User: The target is adenosylhomocysteine nucleosidase from Porphyromonas.

Target sequence: MDTNKPLRYGGATKILLVAAMPKEVQELLPLFSEPPKKEVSPLGFEGWKGTTHKGQSLLVLTTGIGKVSAAVATTEAIHLFAPSLILNIGVSGTLSTSVERGDIVVANWVCYHDVYCGAEIPYGQVQGYPLRYPVETSLVEKFRETEVPFHLGGVACGDRFLSSPAEFSFIKANFPDALALDMESAAVAQTAYIHRLPLMVIRLISDTPDRADGYAQYRRFWGEKAFRSERFAAIHKLINAI

Starting minibinder: MTELEKIFAHAKEHMSKEDYEEFVELYNKIENSDSDNGVLKLNIKPNGDALLYLADFEVGIQEFFVIKK

Model: All structures and outcomes here are computed predictions, with no binding measurements behind them.

User: The first step is Q62L+F64M, in the binder's third strand. Both original residues touch target L29, and F64 also meets P35 and P36. What happens?

Model: Predicted affinity is far lower, and no reliable pose emerges. Losing the aromatic ring against the prolines may matter, but the two edits cannot be separated.

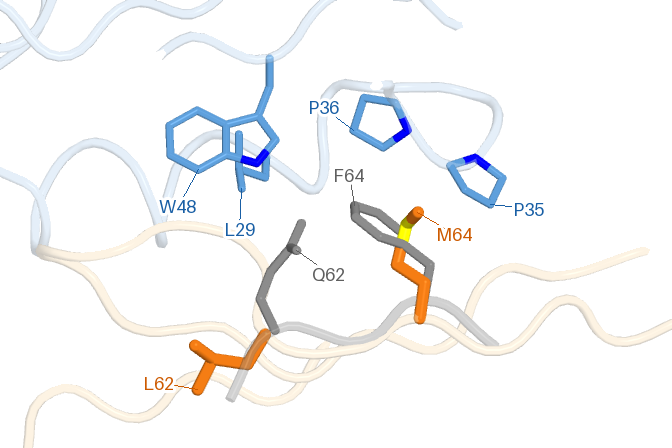
Q62L+F64M overlaid on the starting pose, with old side chains gray, new ones orange, and target L29, P35, P36 and W48 blue. In every panel, a dashed line is a polar contact in that particular model; the text goes by what most predictions agree on, which may be fewer bonds.

User: What about L51M, in the second strand, where leucine rests on target E34 and P35?

Model: It ranks higher and becomes the baseline. Methionine keeps both contacts and adds target S33, probably through its longer reach. Elsewhere, binder Q62 gains packing and a hydrogen bond with target W48, binder F57 trades W48 for target K23, and binder K45 loses its bond to the target's S33 backbone.

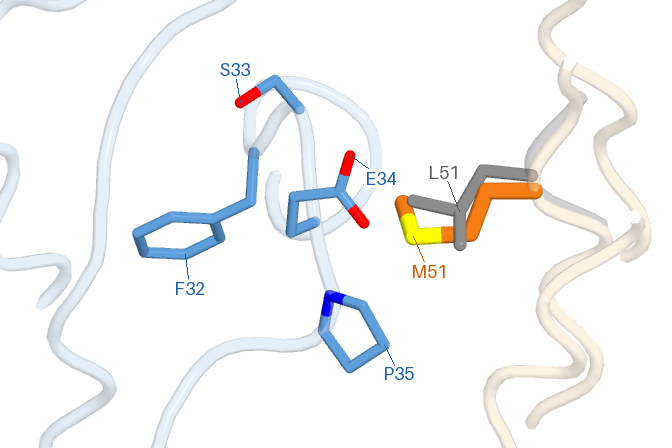
L51M beside target S33, E34 and P35.

User: Next is V39A+Q62D. V39, in the first strand, touches target Q26 and E27, while Q62 meets L29 and W48.

Model: The pair is expected to reduce affinity sharply, and its placement is uncertain. Both side chains shrink, so they may fall short of their partners.

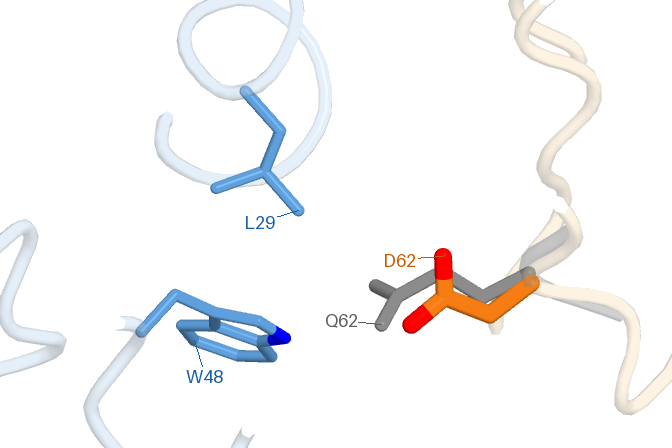
Q62D overlaid on the baseline pose, near target L29 and W48.

User: And M51A, where methionine lies along target S33, E34 and P35?

Model: It ranks far lower, with no dependable pose. A methyl group is probably too small to pack against this target loop.

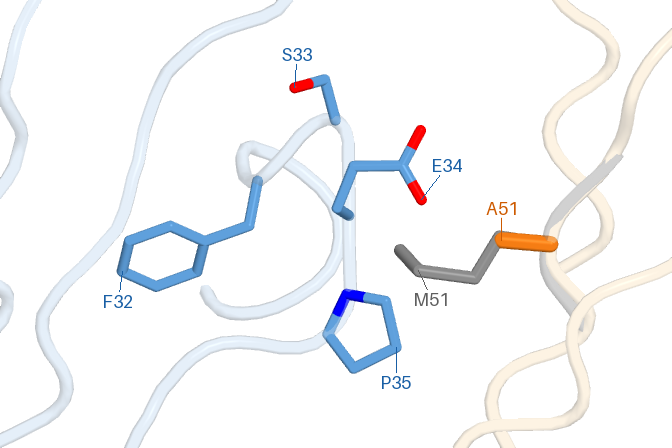
M51A overlaid on the baseline pose, beside target S33, E34 and P35.

User: How does D36E+K45Q fare? Loop residue D36 touches target G223 and bonds to R228 through its backbone. K45, in the first strand, forms a salt bridge with target E34.

Model: It underperforms badly in silico and yields no trustworthy contacts. The lost charge pairing could be responsible, as could a poor fit of the longer glutamate.

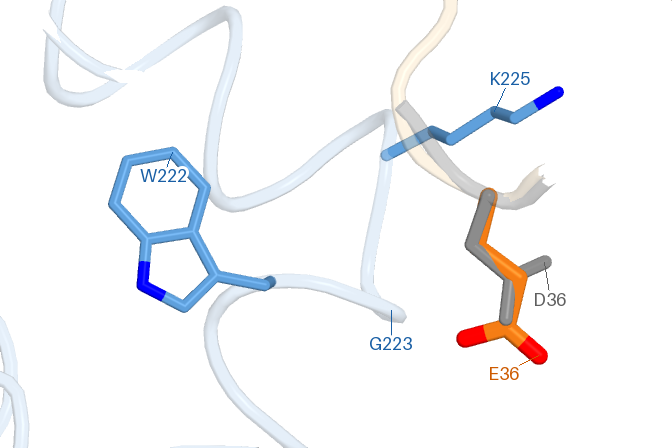
D36E overlaid on the baseline pose, near target W222, G223 and K225.

User: Consider Q62I+F64W. Q62 touches target L29 and hydrogen-bonds to W48, and F64 covers L29, P35 and P36.

Model: Predicted affinity is far higher, and both edits join L51M in the baseline. I62 rests against target W48, while W64 keeps the phenylalanine's partners and also reaches W48. Binder F57 shifts from target K23 to L29 and W48. Fuller nonpolar coverage of this patch is the likely benefit, though neither edit can take sole credit.

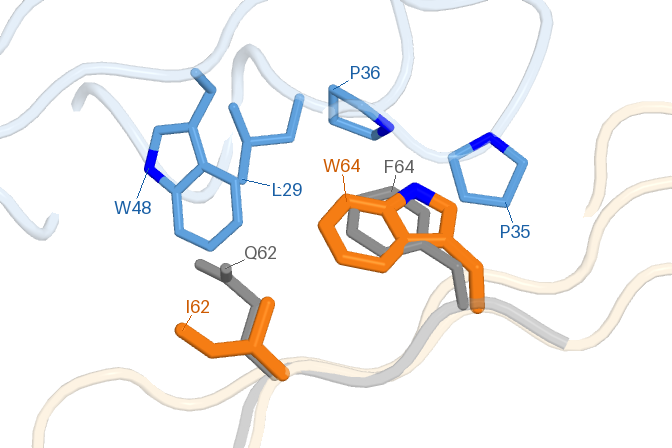
Q62I+F64W with target L29, P35, P36 and W48.

User: What of E31R+W64Y? E31, in the second helix, forms a salt bridge with target K225, and W64 spans L29, P35, P36 and W48.

Model: This ranks far lower. R31 finds no stable partner. Y64 keeps the prolines and hydrogen-bonds to the target's L29 backbone, but gives up packing on L29 and W48, as does binder F57. Charge repulsion and a smaller ring may both contribute.

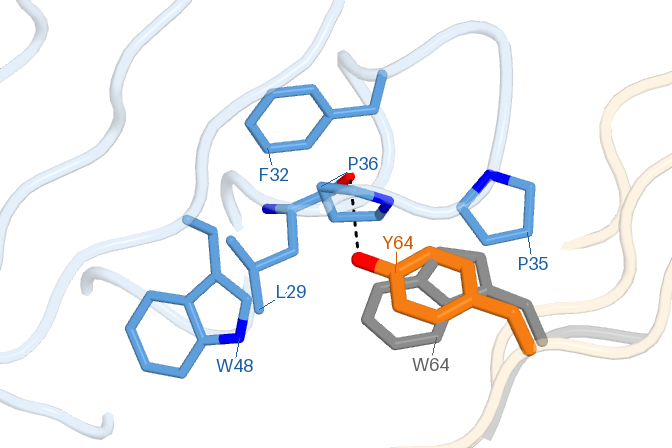
W64Y among target L29, P35, P36 and W48.

User: What does M51L do in this baseline, where methionine touches target E34 and P35?

Model: Predicted affinity is essentially unchanged, so M51 stays. Leucine makes the same contacts. Methionine no longer reaches target S33 here, which may explain why its earlier advantage fades.

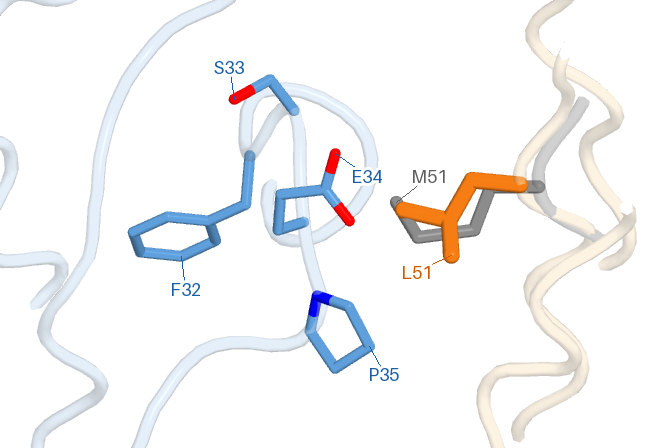
M51L next to target S33, E34 and P35.

User: Now L40H+W64I. L40, in the first strand, only grazes target S229, while W64 covers L29, W48 and the two prolines.

Model: A large drop in affinity is predicted. H40 has no lasting contact, and I64 retains only the prolines. Neighbors rearrange too, with binder Y53 moving its hydrogen bond from the backbone of target Q26 to that of F32. Isoleucine seems too small to span the patch, although H40 may also disturb the binder.

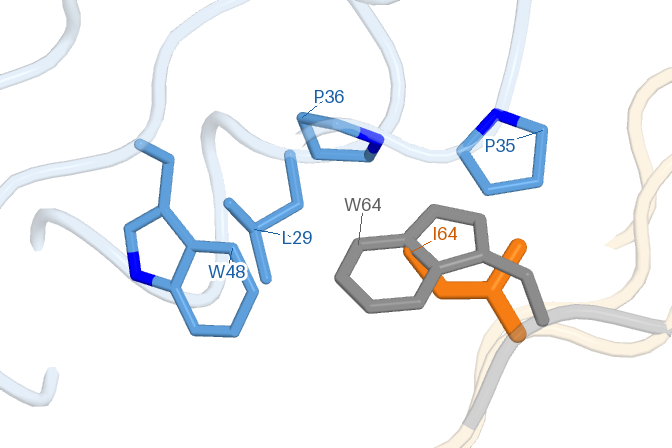
W64I facing target L29, P35, P36 and W48.

User: How about E31N+F57Q? E31 pairs with target K225. F57, in a loop, touches target P22, Q26, L29 and W48, and its backbone bonds to Q26.

Model: It underperforms the baseline in silico. The salt bridge disappears, and Q57 keeps P22, Q26 and the backbone bond but loses L29 and W48. Either the missing charge or the reduced nonpolar packing could account for this.

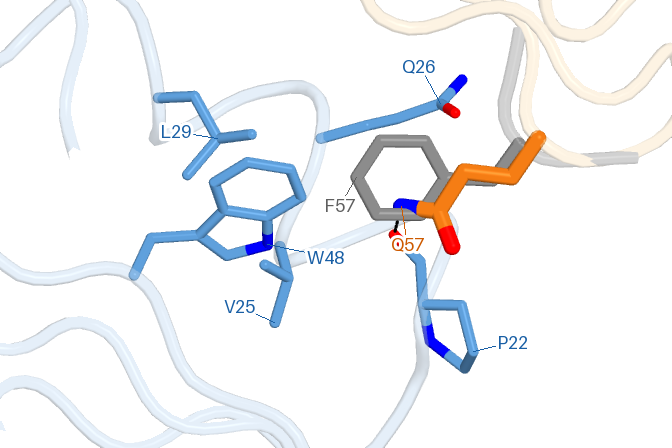
F57Q with target P22, Q26, L29 and W48.

User: And N43F+M51W? N43, in the first strand, hydrogen-bonds to the backbone of target P30, and M51 sits on E34 and P35.

Model: Predicted affinity is lower. F43 loses that bond and touches target H53. W51 leaves its old partners to meet target P30 and bond to the S33 backbone. The new contacts apparently do not repay those lost.

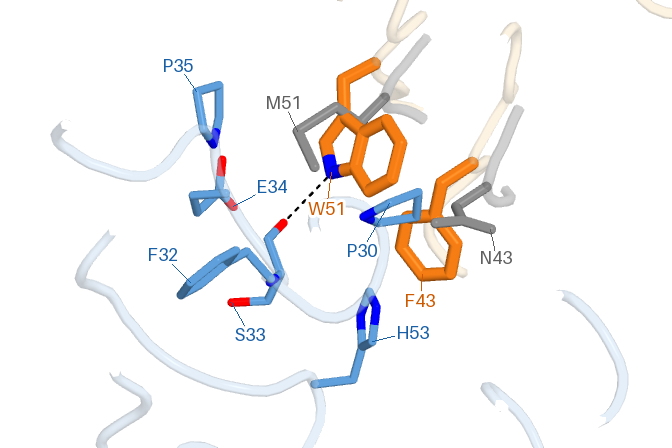
N43F+M51W near target P30, S33, E34, P35 and H53.

User: Take E31R+Y53F. E31 pairs with target K225. Y53, in the second strand, lies against target Q26, L29 and P30 and bonds to the Q26 backbone.

Model: These edits are expected to reduce affinity. R31 again lacks a steady partner, F53 keeps only L29 and P30, and binder F57 loses target W48. The tyrosine hydroxyl may be useful, but the charge reversal obscures its contribution.

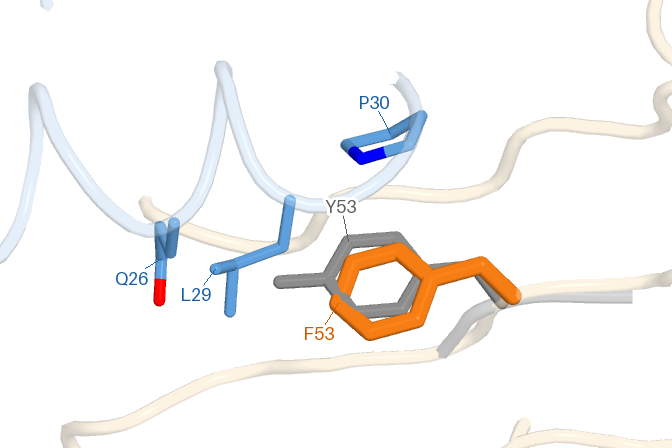
Y53F beside target Q26, L29 and P30.

User: What happens with W64L+V66M? W64 covers the target patch from L29 to W48, and V66, on the same strand, touches P35.

Model: It ranks far lower, without a credible pose. Leucine probably cannot replace the broad indole ring, and the role of M66 is unresolved.

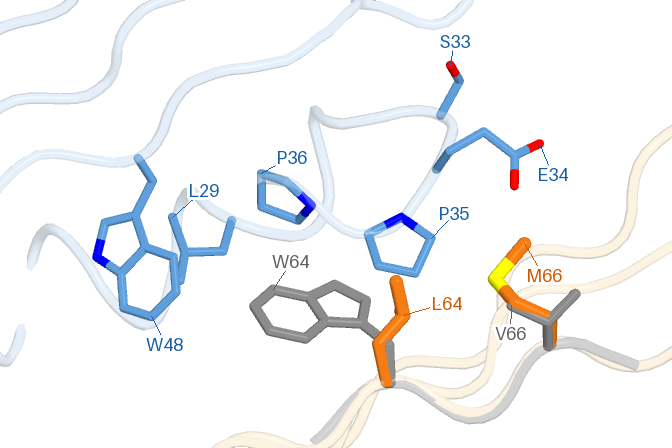
W64L+V66M overlaid on the baseline pose, by target L29, P35, P36 and W48.

User: And D56S+W64V? D56, in the second strand, just brushes target Q26, while W64 contacts L29, P35, P36 and W48.

Model: Predicted affinity falls steeply. There is no reliable pose to explain why, though the result fits the other steps that shrink position 64.

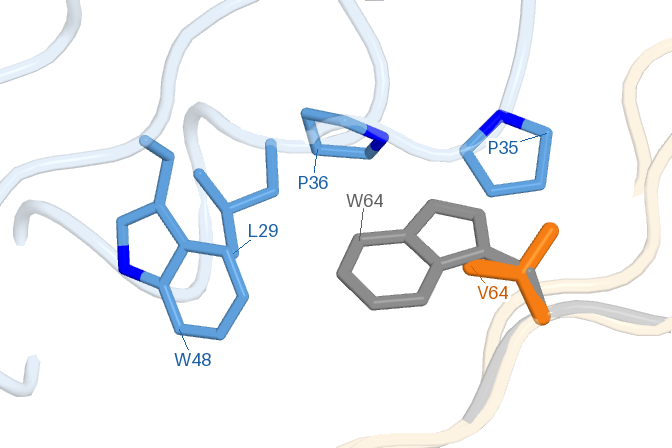
W64V overlaid on the baseline pose, with target L29, P35, P36 and W48.

User: What about N37L+M51L? Loop residue N37 bonds through its backbone to target Q26, and M51 touches E34 and P35.

Model: The pair outperforms the baseline in silico and is carried forward. L37 keeps the backbone bond and adds packing against target K23 and W222, while L51 retains E34 and P35. Since M51L alone is neutral, the gain probably comes from L37, whose nonpolar side chain suits a tryptophan ring and the hydrocarbon stem of lysine.

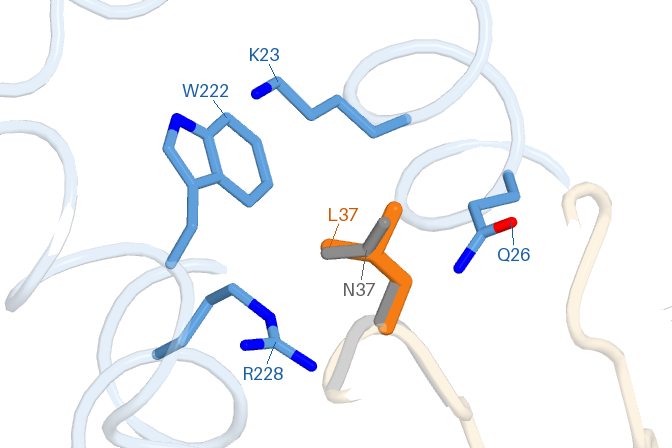
N37L among target K23, Q26, W222 and R228.

User: Which design is best overall?

Model: The one carrying N37L+Q62I+F64W, with position 51 back at leucine. It ranks far higher than the start, and its interface is predicted with confidence.

Final sequence: MTELEKIFAHAKEHMSKEDYEEFVELYNKIENSDSDLGVLKLNIKPNGDALLYLADFEVGIIEWFVIKK

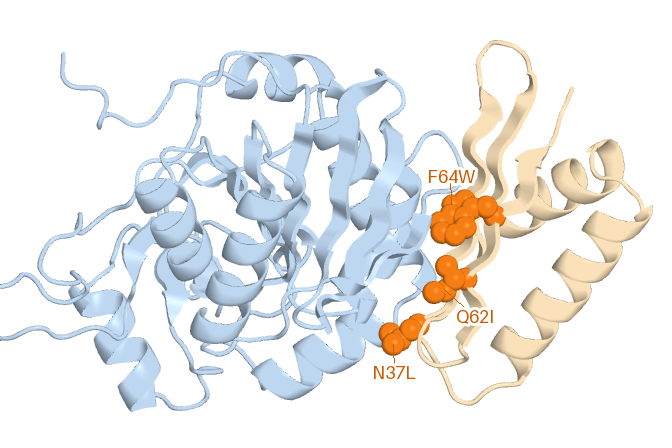
The final complex, with the target pale blue, the binder pale orange, and the side chains changed by N37L+Q62I+F64W as orange spheres.

User: What does this target want from a binder?

Model: The predictions favor broad nonpolar coverage of target L29, P35, P36 and W48, supplied by binder W64 and I62 and flanked by F57, Y53 and V66. They also favor leucine at binder position 37, against target K23 and W222, and leucine or methionine at 51, against E34 and P35.

Around that packing, the best design keeps salt bridges from binder E31 and K45 to target K225 and E34, and hydrogen bonds from binder N43 and Y53 to the target backbone. Their individual value is less certain, because each is altered only alongside another edit.

The predictions argue most directly against alanine at 51, and consistently, though always in paired edits, against smaller side chains at 64. Designs that remove those polar links or put glutamine at 57 or aspartate at 62 also rank lower.